# Editing a minibinder against a MarR family regulator

The target was a MarR family transcriptional regulator from Actinomycetes.

Target sequence: MTARVLTCLFIADAGSLTAAELVQRLQVSPASVSKAIGFLEGQGLVLRKRDERRRERYFVDDDVWYRSTIASAHGSARIAETARQGVAVLGRDSPAAARLENIARFSDFISESILRAAEQVREILHAKPVTGSGDPAEPDADRGEGVPHPPGGPVER

Starting binder sequence: SFYEQKKGLLDWFKPPRLFYLADYYNISKDKSLSEEEKARRKKEARETFLKALDAFIVIMDAIDEAEDAAQ

Predicted structure:
């Protein structure tokens, strides 16, 4: 349910949905939708705003997603460091140390790949003002004028 | 816990969105590519993102179902 709610928000034409719209699209209980939204809000990935009719609308901001992804890259780098500390404890001749070394290299590769991609996207974001953290404003309605905003992938078949 | 499993899985699936945005931008600005080739490569980038999203849905739904069954 959590992933389905998130997907609906990524593909929503209006850039946001109400809880009732999520219930209707997903054909599940309001409690299930509420639980999924609560989790995604707790991660800081789904935000809420009120429309002109005072309804709560939920949305994902690409800048928020971008910043959260960078935080994940730093988490991967931390995993690599922890794995290297484990190698130092176990000794390089231990079979477990060989597995930890592989984990460290993989985790560092993932972190570096994310940060490289983030630098490229950062140039896009700086070329056009992005409404992001600390501003509850609607997602940028001007998407595509200065920097093409890729279509969110449709998840329907 | 189920919370920690979902949080860890979510972190694993955050990068595909970023990789898609980076690919889309790089294709768009590549002047060596025809508009037809740009469209083809953008379609491929989108399909790659959709595959990652489909995998994310399957796995996260399984965790959510296990959590609900434990209630």

All complexes were modeled, and the binding outcomes are predictions drawn from them, not measurements.

## 1. Y3F/L10S/L50H

In the binder's first helix, Y3 lay against target F39 and hydrogen-bonded to Q43, while L10 touched target Q43 and L45. L50, in the second helix, had no consistent partner on the target.

With all three edited, predicted binding was reduced, and the starting design remained the running best. The model could not place the variant reliably. Losing the tyrosine hydroxyl or the leucine's nonpolar bulk at position 10 may have mattered, but the edits were not separated.

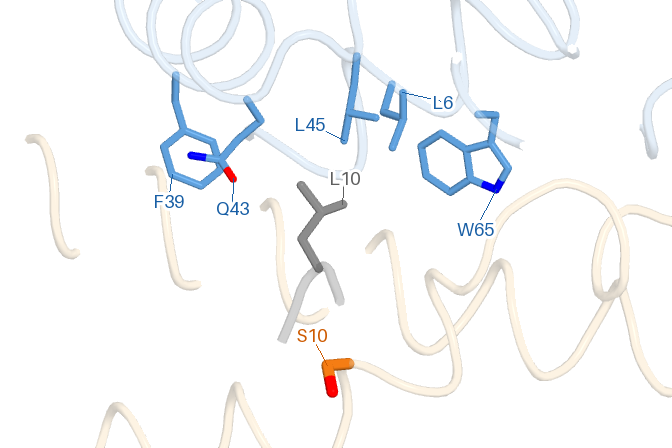
L10S, overlaid on the earlier pose, with the old side chain in gray, the new one in orange and target residues, including F39, Q43 and L45, in blue. The close-ups each come from a single predicted structure, whose polar contacts are dashed; only those that persist from model to model count as bonds in the text.

## 2. F19I

Binder F19, in the first helix, rested on S113, I114 and A117 of a target helix. Replacing it with isoleucine was predicted to be harmless, though no gain, and the edit was not kept.

I19 only grazed A117. Since so much contact could go at no evident cost, the aromatic ring itself was probably dispensable.

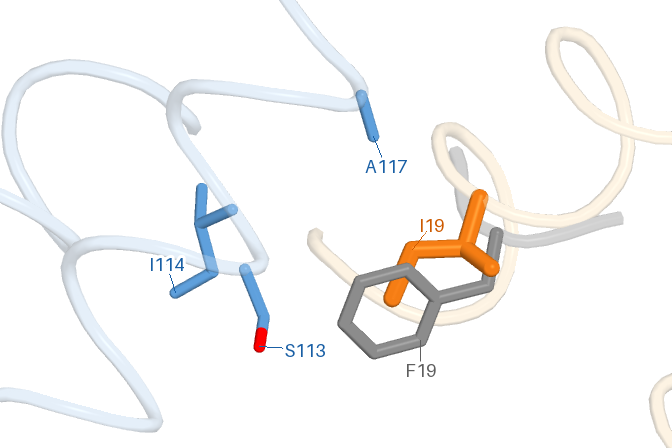
F19I beside target S113, I114 and A117.

## 3. D64Y

From the second helix, binder D64 hydrogen-bonded to the backbone of target M1 and T2 and to the T2 side chain. Tyrosine here made the design less likely to bind, by the model, so D64 stayed.

No dependable complex emerged. A compact carboxylate can accept several hydrogen bonds at once, an arrangement that a bulky, neutral phenol probably could not reproduce.

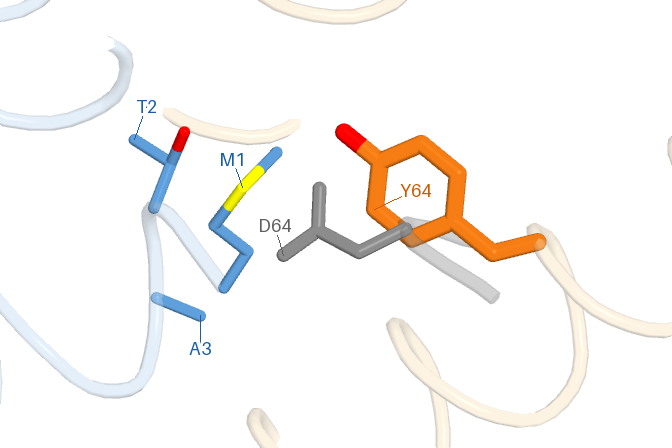
D64Y near target M1, T2 and A3.

## 4. F19K

Lysine took the place of binder F19, the ring that covered target S113, I114 and A117. This design was predicted to bind more weakly and was set aside.

Its position on the target was uncertain. Together with the tolerated isoleucine, the result suggested that nonpolar character mattered more here than exact shape. A charged amine is costly to bury against a largely nonpolar patch.

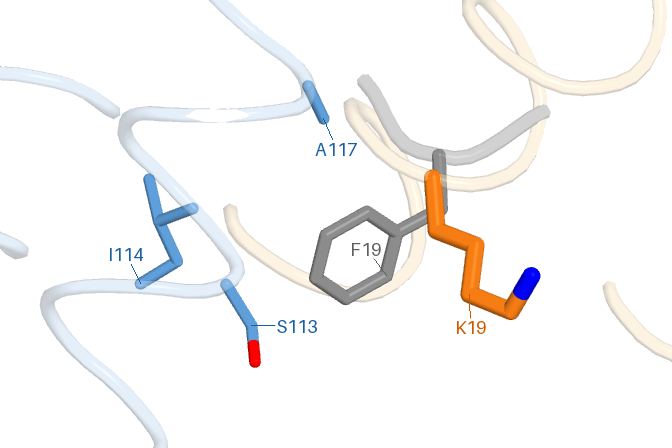
F19K, superimposed on the earlier pose, with target S113, I114 and A117.

## 5. K14N

Binder K14 reached from the first helix to target L45, W65, S68 and T69, with a hydrogen bond to S68 and a backbone hydrogen bond to W65. The edit to asparagine was predicted to be harmful and was dropped.

The model settled on no clear arrangement. Lysine offers a long hydrocarbon stem as well as a charge, and asparagine was probably too short and polar to span the same surface.

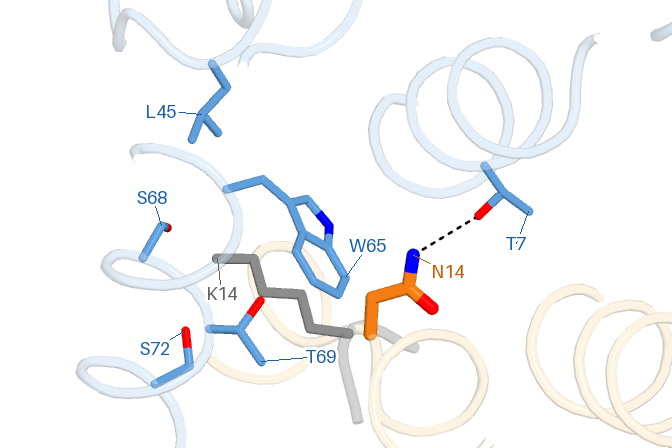
K14N among target L45, W65, S68 and T69.

## 6. Y25N

Late in the first helix, binder Y25 leaned on target I124. With asparagine in its place, predicted binding was improved, and this design became the running best.

N25 still touched I124 and added a hydrogen bond to the backbone of target Q120. The binder also shifted, bringing its Y20 against target V147. The small amide may have suited this spot by supplying a polar bond while keeping the packing, although the shift could also have contributed.

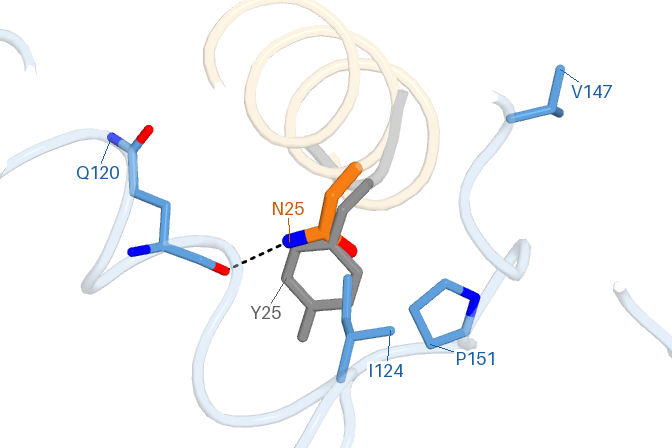
Y25N with target Q120, I124 and V147.

## 7. K6I

Near the start of the first helix, binder K6 lay against the ring of target F39. Isoleucine left the design far less likely to bind, by the model, than the running best, and K6 was retained.

There was no trustworthy pose to inspect. A flexible lysine can drape over an aromatic ring with its charge in water, which the shorter, β-branched isoleucine may have been unable to imitate.

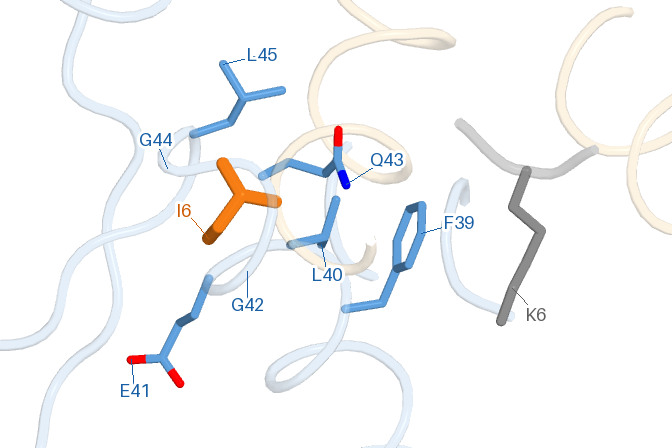
K6I, laid over the earlier pose, near target F39, L40 and Q43.

## 8. R17I/L21F/Y24S

These edits fell along the binder's first helix. R17 touched target F10 and W65 and formed a salt bridge with D62. Binder L21 met target V121, V147 and P148, while Y24 made no lasting contact. The combination reduced predicted binding and was not carried forward.

The variant could not be positioned with confidence. A nonpolar residue near target D62 or crowding by the larger F21 might have been responsible, but no single edit could be blamed.

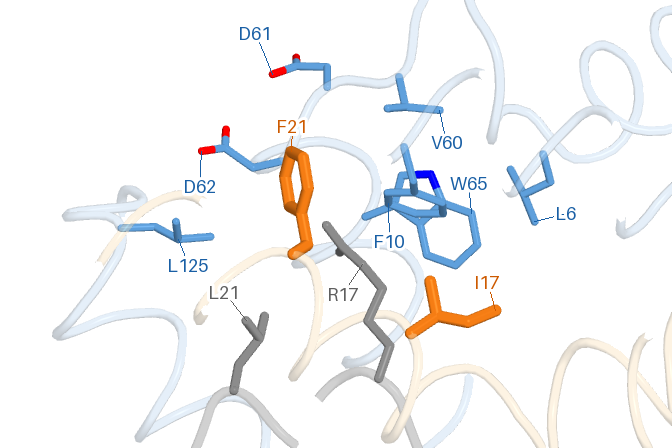
R17I/L21F with target residues including F10, D62 and W65.

## 9. L10F

In the running best, binder L10 nestled among target Q43, L45 and W65. The phenylalanine version was predicted to bind much more weakly, so leucine stayed.

The model gave no convincing complex. Both side chains are hydrophobic, which pointed to size or shape as the problem: a broad, rigid ring may not fit where a leucine does.

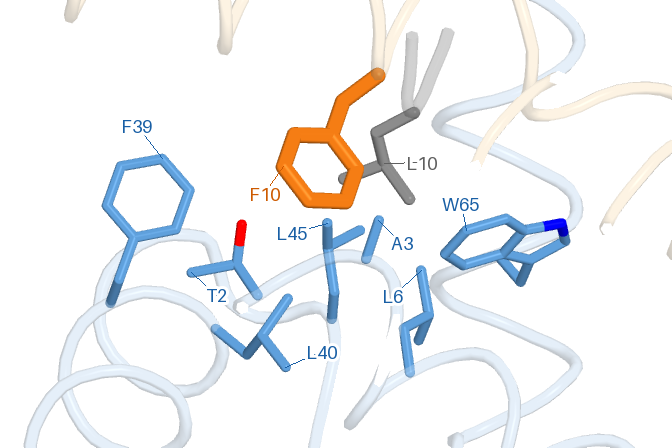
L10F amid target L6, F39, L45 and W65.

## 10. R17F

This time binder R17, which contacted target F10 and W65 and paired with D62, was edited alone. Phenylalanine was predicted to be harmful, and the running best stood.

F17 kept the contacts with F10 and W65 but could not form the salt bridge. The binder moved, and its Y20 lost touch with target V147. Nonpolar packing alone seemed insufficient at a position that had also supplied a polar interaction.

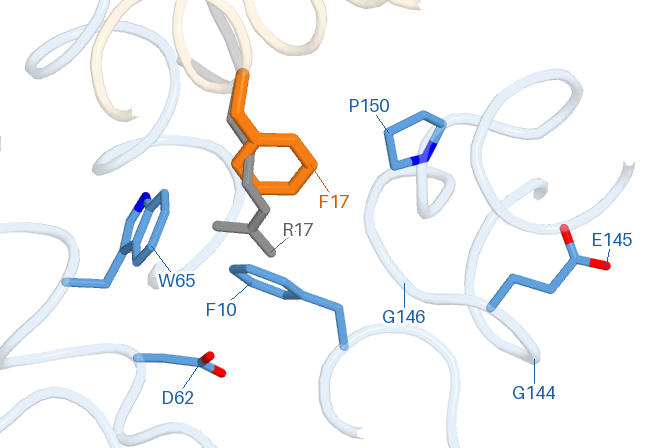
R17F next to target F10, D62 and W65.

## 11. D64M

Methionine replaced binder D64, the hydrogen-bond partner of target M1 and T2. Predicted binding was sharply reduced, and the edit was discarded.

No reliable pose was found. Methionine is flexible and slimmer than tyrosine, so bulk alone was an unlikely explanation for the two results at this position. Their shared loss of the carboxylate was a more plausible one.

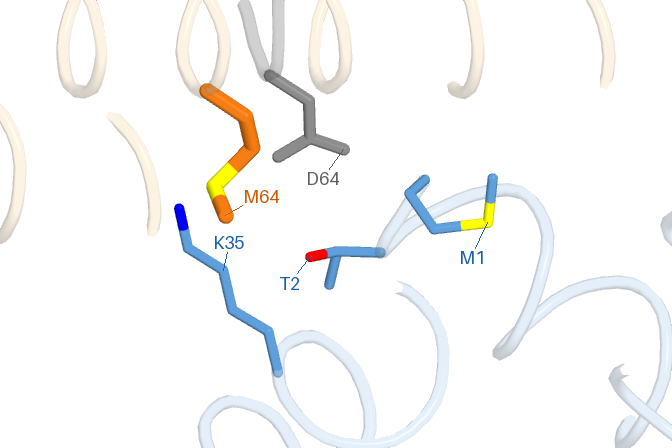
D64M with target M1, T2 and K35.

## 12. L10I/D11L/I57Q

Binder L10 sat against target Q43, L45 and W65, and its neighbor D11 just brushed target S72. On the second helix, I57 contacted target A3 and R4. Together, the three edits were predicted to be very harmful, and none was kept.

The model left the binder's placement unresolved. Altered branching at position 10 would fit that site's apparent sensitivity to shape, but the lost charge at 11 or the polar amide at 57 could equally have contributed.

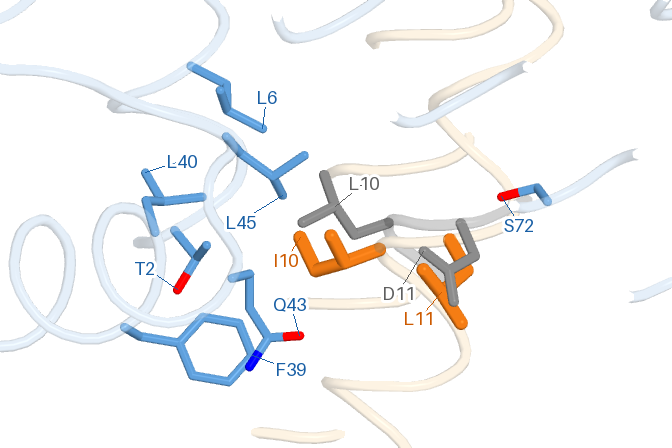
L10I/D11L near target Q43, L45 and S72.

## 13. D64E

Binder D64, hydrogen-bonded to target M1 and T2, was lengthened by one methylene group to glutamate. The design was predicted to bind more tightly and became the running best, with D64E joining Y25N.

E64 preserved the bonds to both backbones and to the T2 side chain, and it also packed against both residues. Unlike tyrosine and methionine, glutamate retained the carboxylate, and its extra reach probably allowed a snugger fit.

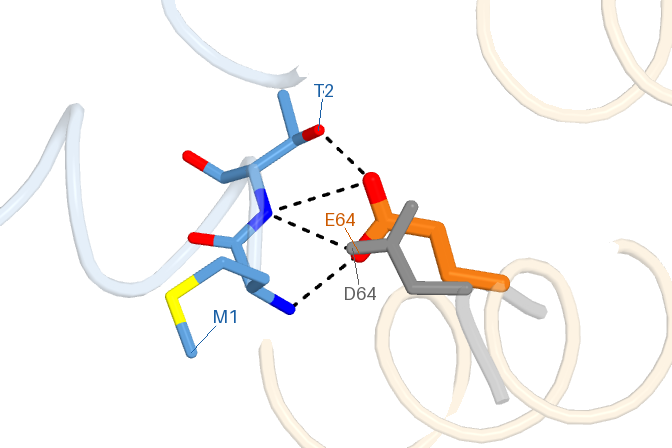
D64E alongside target M1 and T2.

## 14. L18V

Midway along the first helix, binder L18 was surrounded by target Y66, T69, I114, A117, A118 and V121. Shortening it to valine left predicted binding essentially unchanged, and the running best kept leucine.

V18 held on to T69, A117 and A118 only, and binder K14 lost its contact with target T69. A smaller nonpolar residue apparently sufficed, showing that a residue with many neighbors need not depend on them all.

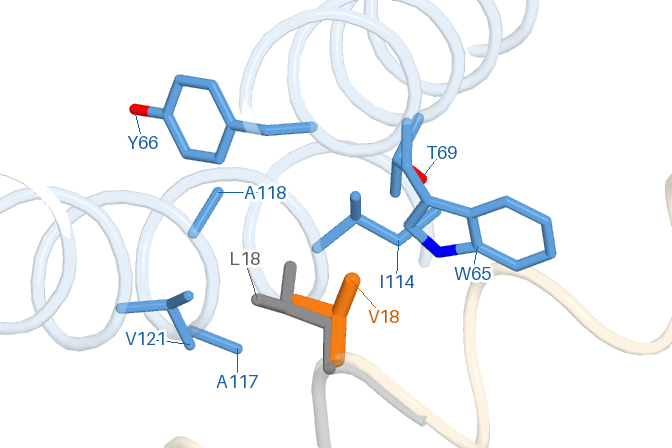
L18V among target Y66, T69, A117, A118 and V121.

## 15. P16A

Binder P16 lay within the first helix and had no persistent contact with the target. With alanine there, the design was more likely to bind, by the model, and it took over as the running best.

A16 made no steady contact either, but binder K14 regained a backbone hydrogen bond to target W65, and binder P15 now touched target T69. Proline lacks the amide hydrogen that helical bonding requires, whereas alanine favors helices. The benefit was probably indirect, through a helix that presented its neighbors better.

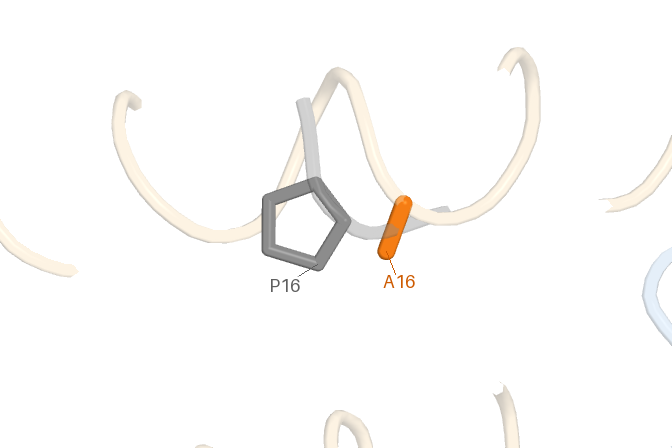
P16A, with no target residue close enough to be drawn.

## 16. F56Y/M60S/E67Q

Along the binder's second helix, F56 rested on target A3 and L6, M60 covered target T2 and A3, and E67 only skimmed target K35. The triple edit was predicted to bind more weakly than the running best and was left behind.

The pose changed: Y56 kept A3 but lost L6, S60 hardly reached T2 and A3, and Q67 had no stable partner. Binder D68 also lost its salt bridge to target K35, and binder K14 its contact with target T69. Thinner nonpolar packing was a plausible cause, though each edit's share was unknown.

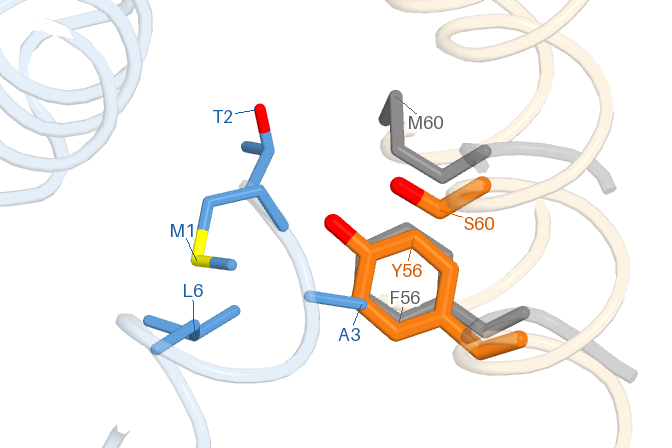
F56Y/M60S facing target M1, T2, A3 and L6.

## 17. L10F

L10F was tried again, now in a binder carrying D64E and P16A, where L10 touched target Q43 and L45. Predicted binding was greatly reduced, and the running best did not change.

This time the model placed the ring, against target T2, L6, F39, L40 and L45 and no longer against Q43. More contacts did not mean a better fit. In both backgrounds, the site seemed to prefer leucine's size and shape.

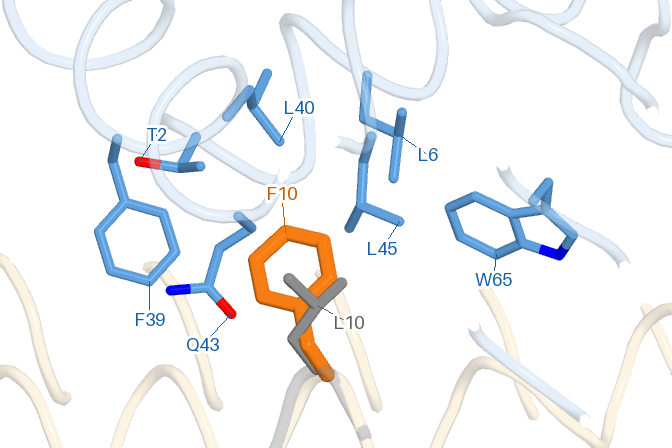
L10F with target T2, L6, F39, L40, Q43 and L45.

## 18. P15G/R17H/L18V

In the binder's first helix, P15 touched target T69 and I114, R17 met target F10 and paired with D62, and L18 contacted target Y66, T69, A118 and V121. The combined edits were predicted to be helpful, and all three entered the running best.

G15 made only a glancing contact with I114. H17 hydrogen-bonded to target W65 and lay against P150, while V18 touched T69, A117 and A118. As the binder shifted, its D11 settled against target S72 and its K14 lost the backbone bond to W65.

Histidine's hydrogen bond may have compensated for the missing salt bridge in a way phenylalanine could not, and removing another proline may have eased the helix. L18V alone had been neutral in an earlier background, but the gain could not be assigned to any one edit.

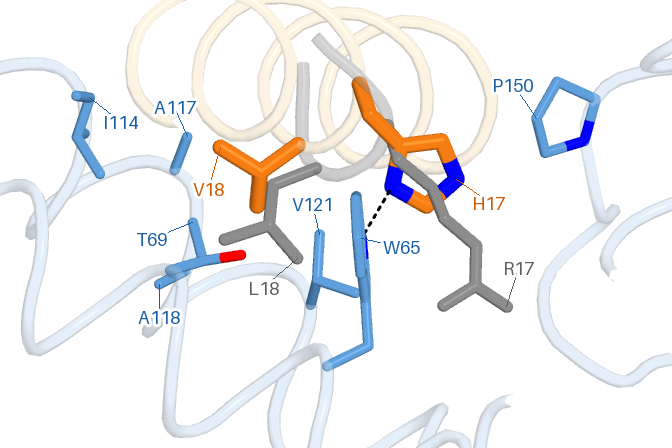
R17H/L18V with target W65, T69, A117, A118 and P150.

## The final design and what the predictions favored

The best design overall carried P15G/P16A/R17H/L18V/Y25N/D64E. It was predicted to bind much more tightly than the starting binder, and its interface was modeled with confidence.

Final binder sequence: SFYEQKKGLLDWFKGAHVFYLADYNNISKDKSLSEEEKARRKKEARETFLKALDAFIVIMDAIEEAEDAAQ

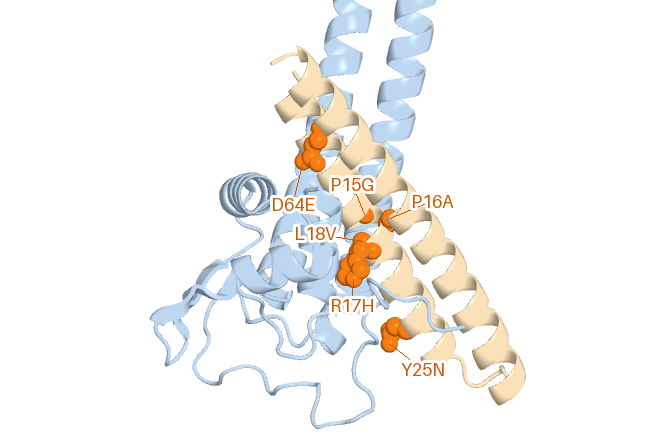
The final complex, with the target in pale blue, the binder in pale orange and side chains that differ from the start as orange spheres.

On the binder's first helix, the predictions favored lysine at 6 against target F39, leucine at 10 against Q43 and L45, and a long lysine at 14 across W65, S68 and T69. Position 17 did best with a side chain capable of a polar interaction. Binder positions 18 and 19, near target A117, suited nonpolar residues and tolerated smaller ones. Alanine was preferred to proline at 16, and asparagine to tyrosine at 25.

On the second helix, the clearest predicted preference was for a carboxylate at 64, with glutamate fitting target M1 and T2 best. Nonpolar residues at 56, 57 and 60 covered the area around target A3, although they were edited only in combinations. Binder D61 and D68, never edited, formed salt bridges with target R4 and K35.

The predictions argued against isoleucine at 6, phenylalanine at 10, a short polar residue at 14, a purely nonpolar one at 17, lysine at 19 and loss of the acid at 64.